# Reading a nanobody interface with a phage integrase family protein

The target is a phage integrase family protein from an unclassified Streptomyces, possibly a single domain of it. All structures and outcomes here are model predictions, untested by experiment.

Target sequence: MTQVEQPANLNRWTDSAARLITLILIRCGLRVSDACTIQFDCLLHDGQGAPYLRYFNKMSREAAVPIDEEIETEIRAQQQRILQRWPDGNPHLFPRLKGNADGTRHSYR

Starting nanobody, 125 residues: QVQLQESGGGLVQAGGSLRLSCAASGRTFRLYSMGWFRQAPGKEREFVATISSSGSSTYYTDSVKGRFTISRDNAKNTVYLQMNSLKPDDTAVYYCAAGEPGVALRGNPEEAKYWGQGTQVTVSS

Structure prediction before any mutation:
């Protein structure tokens, strides 16, 4: 039996990523373009352990915003989803996925 | 879990060059933000350079910008520090470090989770 990626599996990934991007836009006030280009290694902690989200702004300058535990938890969940699909890593927190036209896996490893 | 082993340290005259290497164990090397830190006698360990897990972002402390270049080869599980125009003030033990997967390794040694044993760099006048 050919293993094919079903539309429901692609929709779950897309829904999870869209939910997290939306949380970042609402809670952190980032521009959509800045949120969509967040790197995989985007978490920072200060000397007291408080979490921050690192991103690069329009000027390609590094910036960081404080985040709460919910956002940090959701970011770590996204990082785990990325590692399931790319065990060797991926540079992006929100990698683009190639779609399946006929159920053949084209973009996944 | 990653194990780190530095090499390439030594004695060099001011103005000279050295290339440090850091071999990392395991195929999961691509998950880690990596960096070089250094510690001179009597001083706290300080940030030198860091590189993101993909290699797409690099950062340097001000005193080494333009002289040092960090790079990585994910196929060889190795991070490099090319050190040019060395100065006596660069004399230190240089440590390779890795952060947690997903966590940026920036100028604070507390961000590093894994450390190598260090390699001595001595720059003579």
């Amino acid at each position: 039996m050919t293993q094919v990626e079903q539309p429901a599996n692609l929709n779950r990934w897309t829904d999870s990523a869209a939910r997290l991007i939306t949380l970042i836009l609402i809670r952190c006030g980032l521009r959509v373009s800045d949120a969509c280009t967040i790197q995989f290694d985007c978490l920072l902690h200060d000397g007291q352990g408080a979490p921050y989200l690192r991103y690069f702004n329009k000027m390609s300058r590094e910036a960081a915003v404080p985040i709460d535990e919910e956002i940090e938890t959701e970011i770590r969940a996204q990082q785990q989803r990325i590692l399931q699909r790319w065990p060797d890593g991926n540079p992006h927190l929100f990698p683009r996925l190639k779609g399946n036209a006929d159920g053949t896996r084209h973009s996944y490893r | 879990q990653v194990q780190l082993q530095e090499s390439g340290g030594g004695l060099v005259q001011a103005g000279g060059s050295l290339r440090l290497s850091c071999a990392a164990s395991g195929r999961t090397f691509r998950l880690y933000s990596m960096g070089w830190f250094r510690q001179a006698p009597g001083k706290e360990r300080e940030f030198v350079a860091t590189i993101s897990s993909s290699g797409s972002s690099t950062y340097y402390t001000d005193s080494v910008k333009g002289r040092f270049t960090i790079s990585r080869d994910n196929a060889k599980n190795t991070v490099y520090l090319q050190m040019n125009s060395l100065k006596p003030d660069d004399t230190a033990v240089y440590y390779c470090a890795a952060g947690e997967p997903g966590v940026a390794l920036r100028g604070n040694p507390e961000e590093a989770k894994y450390w190598g044993q260090g390699t001595q760099v001595t720059v003579s006048s």

Numbering runs sequentially along each chain, without an antibody scheme.

The binder's CDR3 lies along a target strand, with backbone hydrogen bonds from G102 and A104 to target L43. Binder E100 and R106 form salt bridges with target R76 and E62, respectively. CDR2 meets target Q39, D41 and R54, while R30 in CDR1 rests on target D88. Each trial mutates the baseline, the best binder so far.

## 1. S33G

Binder S33, in CDR1, only grazes target D41. In simulations of the complex, S33G is predicted to bind about as favorably as the baseline, which stays. Glycine remains marginal to D41, and binder T28 gains contact with target D88. The serine hydroxyl seems dispensable.

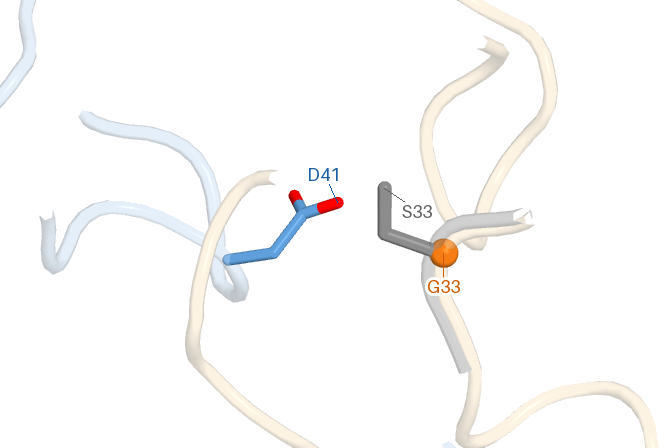
S33G beside target D41, with the old side chain gray, the new one orange and target residues blue. The close-ups each come from a single predicted structure, whose polar contacts are dashed; the text follows the consensus of the predictions, so the two can differ.

## 2. P101I

Binder P101, in CDR3, hardly reaches target F40. Versus the baseline, P101I is predicted to be the stronger binder, and it is carried forward. Isoleucine packs against F40, plausibly because its branched hydrocarbon covers aromatic surface that the compact proline leaves exposed.

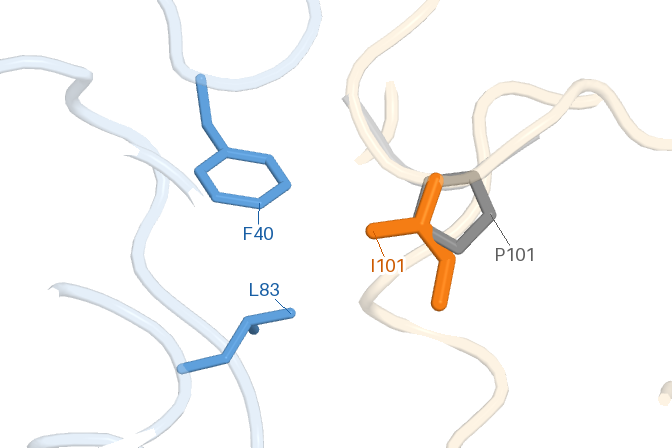
P101I with target F40 and L83.

## 3. S53N and N108R

Binder S53, in CDR2, hydrogen-bonds through its backbone to target D41, while N108 in CDR3 skims target D46. Applied to the baseline, the pair is predicted to disfavor binding and is dropped. N53 packs on D41 without the hydrogen bond. R108 bonds to the backbone of target H45 and D46 and contacts G47. This trial cannot separate the mutations' effects.

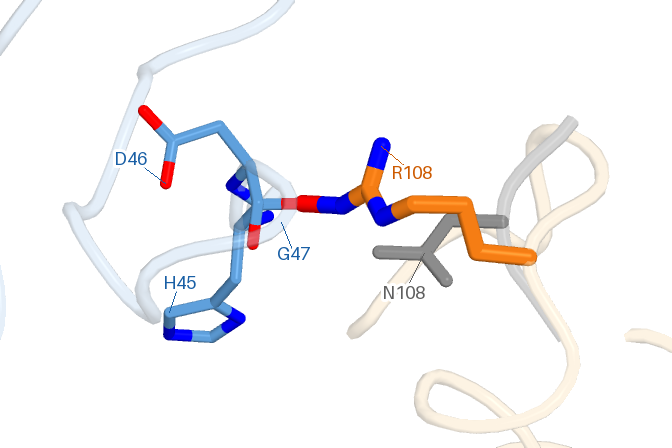
N108R with target H45, D46 and G47.

## 4. S53N

Now binder S53, with its backbone bond to target D41, changes alone. S53N yields a binder predicted to grip less firmly than the baseline, so serine stays. The backbone bond survives, leaving the loss unexplained by contacts. Asparagine could account for the previous result without any harm from N108R.

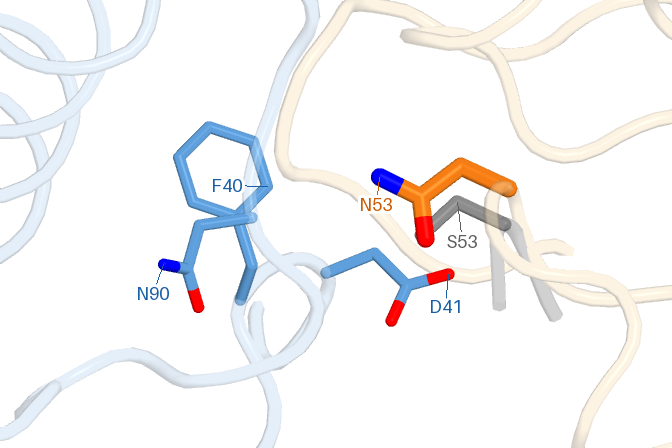
S53N with target F40, D41 and N90.

## 5. G102Y

Binder G102, in CDR3, hydrogen-bonds to the backbone of target C42 and L43, and to Q79. For G102Y, predicted binding deteriorates sharply, and the baseline stands. No reliable bound arrangement emerges. Backbones this close likely leave little room for an aromatic ring.

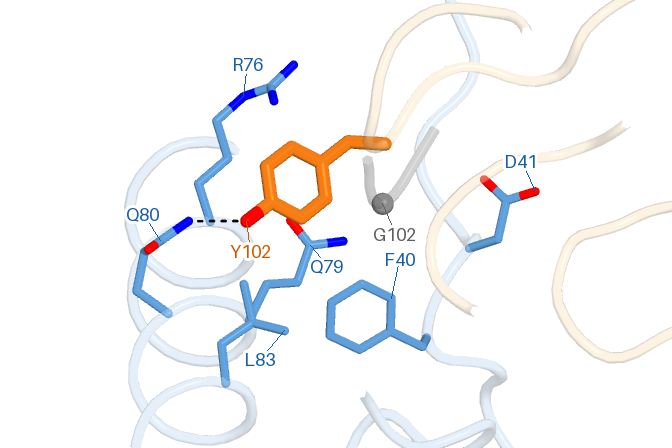
G102Y with target F40, D41, R76, Q79, Q80 and L83.

## 6. A104L

Binder A104, in CDR3, pairs its backbone with target L43 and packs on L44 and R54. In simulations, A104L is predicted to bind more favorably, and it becomes the baseline. Leucine keeps these contacts, and binder S57 gains a hydrogen bond to target R54. The larger side chain probably fills more space against L44 and the arginine's hydrocarbon stem.

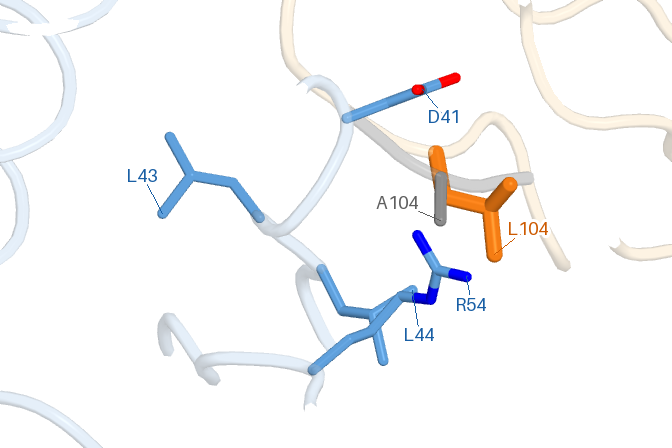
A104L with target D41, L43, L44 and R54.

## 7. G102Y

Tyrosine again replaces binder G102, which bonds to target C42, L43 and Q79, now with L104 present. Versus the baseline, this is expected to be a much weaker binder, and it is discarded. Y102 packs on target F40, Q79 and L83 and keeps the Q79 bond. However, the backbone pairing disappears and binder I101 loses F40, suggesting that the ring displaces the loop.

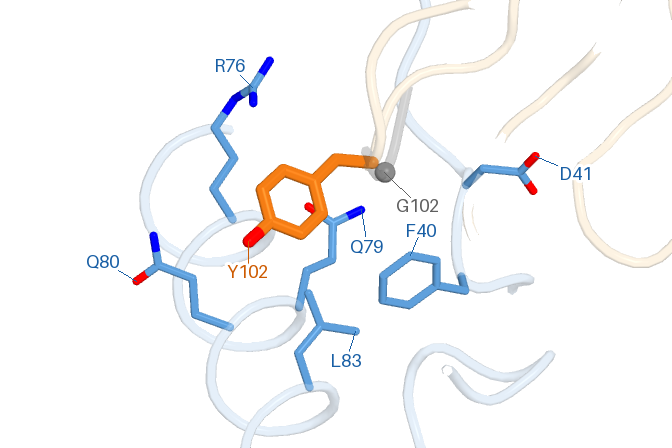
G102Y with target F40, D41, R76, Q79, Q80 and L83.

## 8. S53V

In this baseline, binder S53 bonds to target D41 through both backbone and hydroxyl. S53V is predicted to be roughly binding-neutral and is not adopted. Valine keeps the backbone bond and trades the hydroxyl bond for packing. Elsewhere, binder T28 engages target D88, while binder L31 leaves target L83. The hydroxyl appears optional, although asparagine's result shows that not every replacement fits.

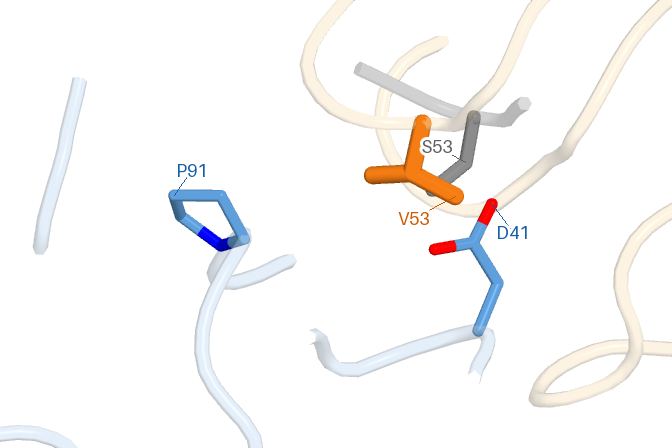
S53V with target D41 and P91.

## 9. G102I and V103N

Binder G102 bonds to target C42, L43 and Q79, and its neighbor V103 packs on target L43 and H45. The pair yields a binder predicted to grip far less firmly, so the baseline stays. The complex cannot be modelled with confidence. Crowding at 102, polarity against target L43, or both could be responsible.

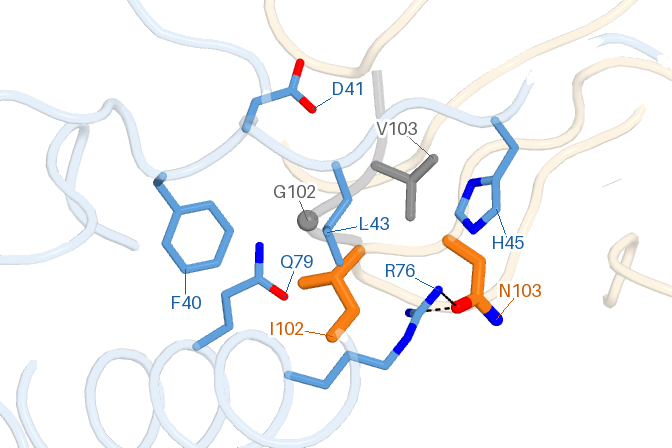
G102I and V103N with target F40, D41, L43, H45, R76 and Q79.

## 10. S33R

Binder S33 makes only glancing contact with target D41. For S33R, computed binding deteriorates greatly, and serine stays. No dependable binding geometry is found. Arginine could in principle pair with the aspartate, but there may be no room for its length.

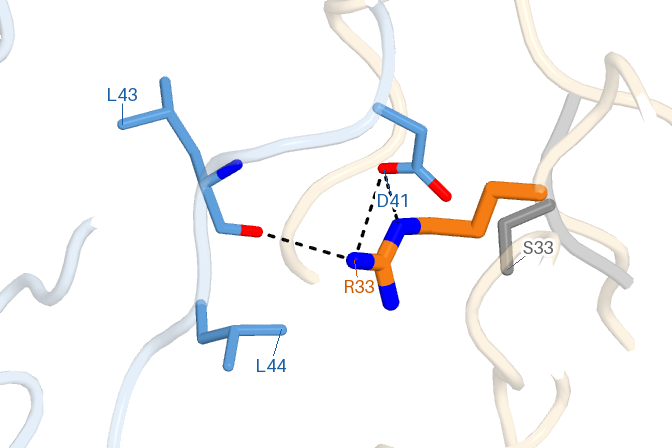
S33R with target D41, L43 and L44.

## 11. E100D

Binder E100, in CDR3, forms a salt bridge with target R76. In simulations, E100D is predicted to bind about as favorably as the baseline, which is retained. The shorter acid keeps the bridge. Binder I101 also reaches target L83, and binder E111 bonds to the backbone of target H45. Side-chain length seems flexible here.

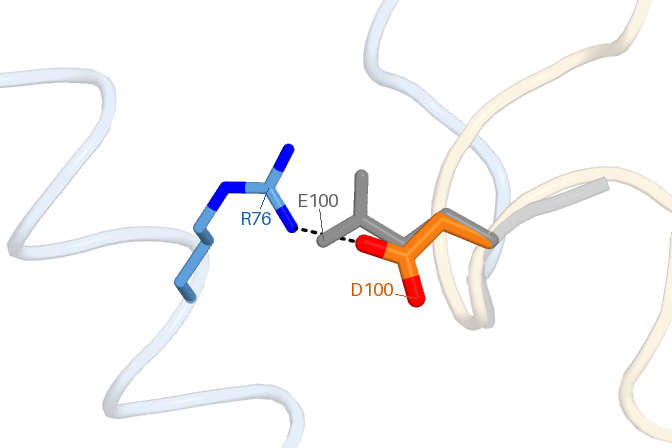
E100D with target R76.

## 12. L104H

Binder L104 packs on target L44 and R54 and pairs its backbone with L43. Versus the baseline, L104H is expected to be the weaker binder, so leucine stays. Histidine preserves these contacts and adds target D41, while binder E111 bonds to the backbone of target H45. More contacts need not help: a flat, polar ring may suit this site less well than leucine does.

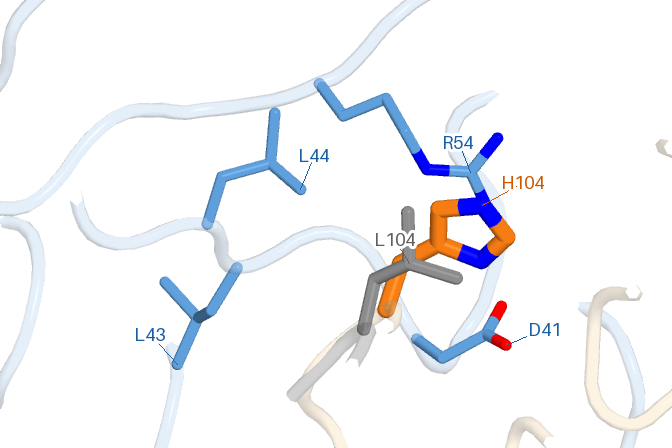
L104H with target D41, L43, L44 and R54.

## 13. S54T and G102L

Binder S54, in CDR2, brushes target P91, while G102 bonds to target C42, L43 and Q79. Applied together, the mutations are predicted to disfavor binding strongly and are dropped. The binder's placement becomes uncertain. Earlier results at 102 make leucine the likelier cause, but neither change is isolated.

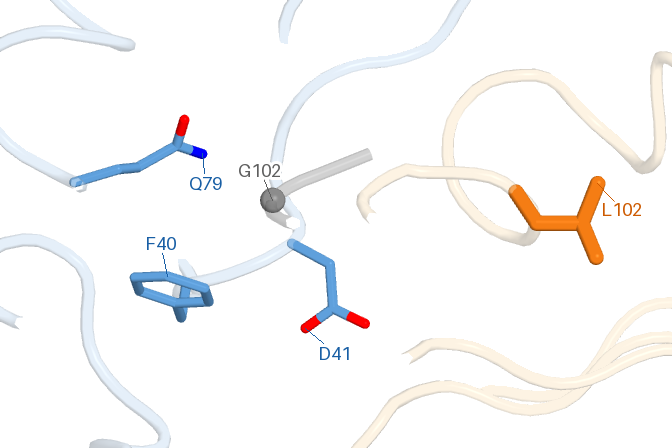
G102L with target F40, D41 and Q79, the variant overlaid on the earlier design's pose.

## 14. S52Y

Binder S52, in CDR2, has little contact with target D41. S52Y yields a binder predicted to grip much less firmly, leaving the baseline unchanged. Tyrosine packs on and hydrogen-bonds to target Q39 and R54, but binder S56 and S57 lose their respective bonds to those residues. The ring apparently intrudes on an existing polar network.

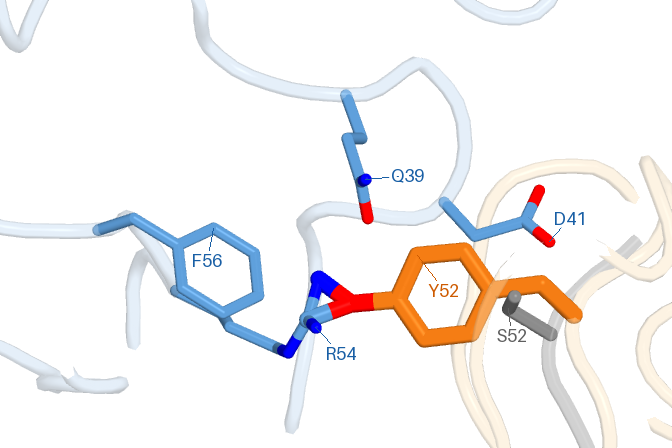
S52Y with target Q39, D41, R54 and F56.

## 15. L31Y and S57N

Binder L31, in CDR1, packs on target L83, and S57, in CDR2, hydrogen-bonds to target R54. For this variant, predicted binding improves, and both mutations enter the baseline. Y31 packs on target F40, I82, L83 and G89 and bonds to the backbone of W86 and N90, as suits a greasy ring with a polar tip. N57 bonds to target Q39 and R54 and rests on F56. Binder I101 also gains target L83. Either mutation, or both, may supply the benefit.

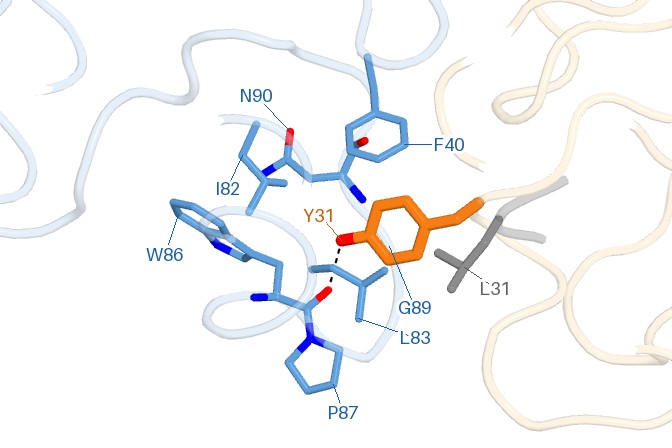
L31Y with target F40, I82, L83, W86, P87, G89 and N90.

## 16. S33Y and Y59H

Binder S33 sits at the fringe of target D41. Binder Y59, in CDR2, bonds to target R54 and E62 and packs on E62. In simulations, the double mutant is predicted to bind far less favorably and is set aside. No credible complex results. Bulk at 33 would fit the arginine result, but histidine's shorter reach at 59 could also contribute.

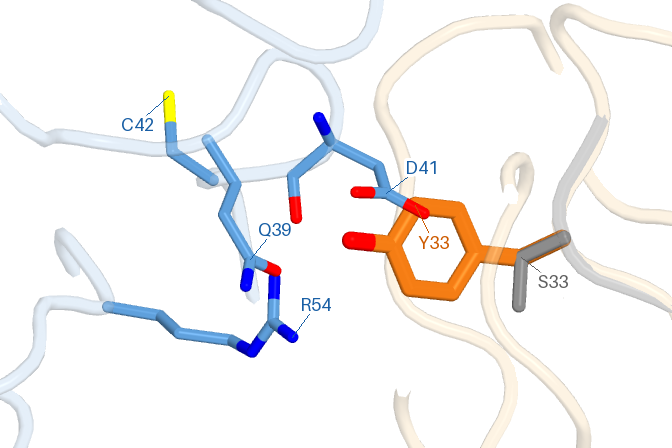
S33Y with target Q39, D41, C42 and R54, the variant overlaid on the earlier design's pose.

## 17. G102N

Binder G102 still bonds to target C42, L43 and Q79. Versus the baseline, G102N is expected to be a far weaker binder, so glycine stays. The model cannot settle on a bound position. Even a modest polar side chain seems too much, pointing to a need for glycine's size or backbone freedom.

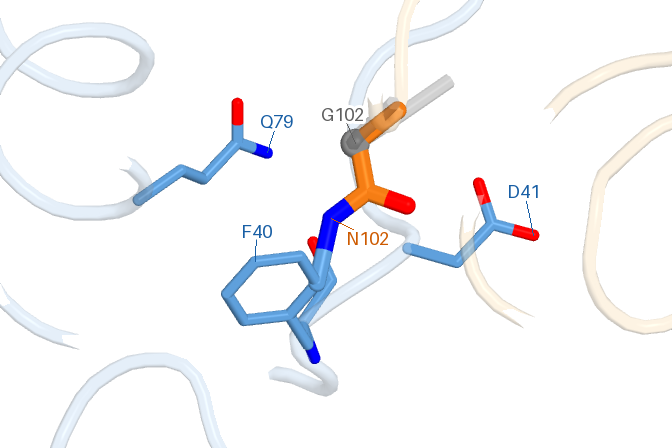
G102N with target F40, D41 and Q79.

## 18. S33K

Binder S33 lightly touches target D41. Applied to the baseline, S33K is predicted to disfavor binding heavily and is not kept. No trustworthy pose appears. As with arginine, a nearby opposite charge apparently cannot compensate for a long side chain.

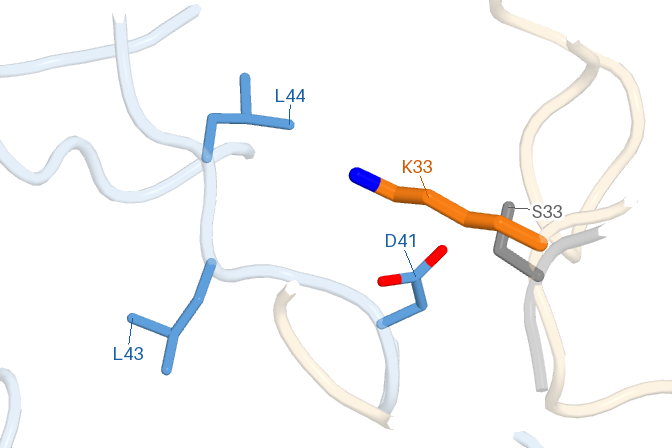
S33K with target D41, L43 and L44.

## What this target wants

The best design comes from trial 15 and carries L31Y, S57N, P101I and A104L. It has a confidently modelled interface and is predicted to bind far better than the start.

Final sequence: QVQLQESGGGLVQAGGSLRLSCAASGRTFRYYSMGWFRQAPGKEREFVATISSSGSNTYYTDSVKGRFTISRDNAKNTVYLQMNSLKPDDTAVYYCAAGEIGVLLRGNPEEAKYWGQGTQVTVSS

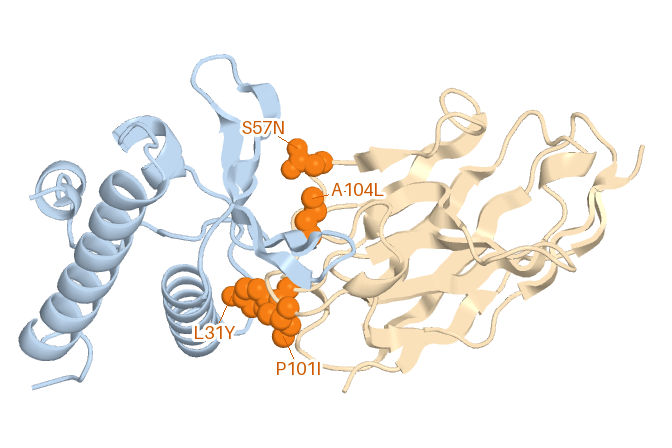
The final complex, with the target pale blue, the binder pale orange and side chains that differ from the start as orange spheres.

The predictions favor close backbone pairing between CDR3 and target C42 and L43, with glycine at binder 102. Around it they favor aliphatic side chains: I101 against target F40 and L83, V103 against L43 and H45, and L104 against L44 and R54. Either acid at binder 100 serves target R76.

Binder Y31 and N57 are favored as a pair, the ring covering the patch around target F40, I82 and L83, the amide meeting Q39 and R54. Binder Y59 and R106 hold target E62, though neither was varied alone. At binder 53, serine or valine suits target D41.

The predictions argue against replacing binder G102, and against long or bulky residues at 33, tyrosine at 52, asparagine at 53 and histidine at 104. Added bulk appears to pay only where it leaves the backbone pairing and neighboring polar bonds intact.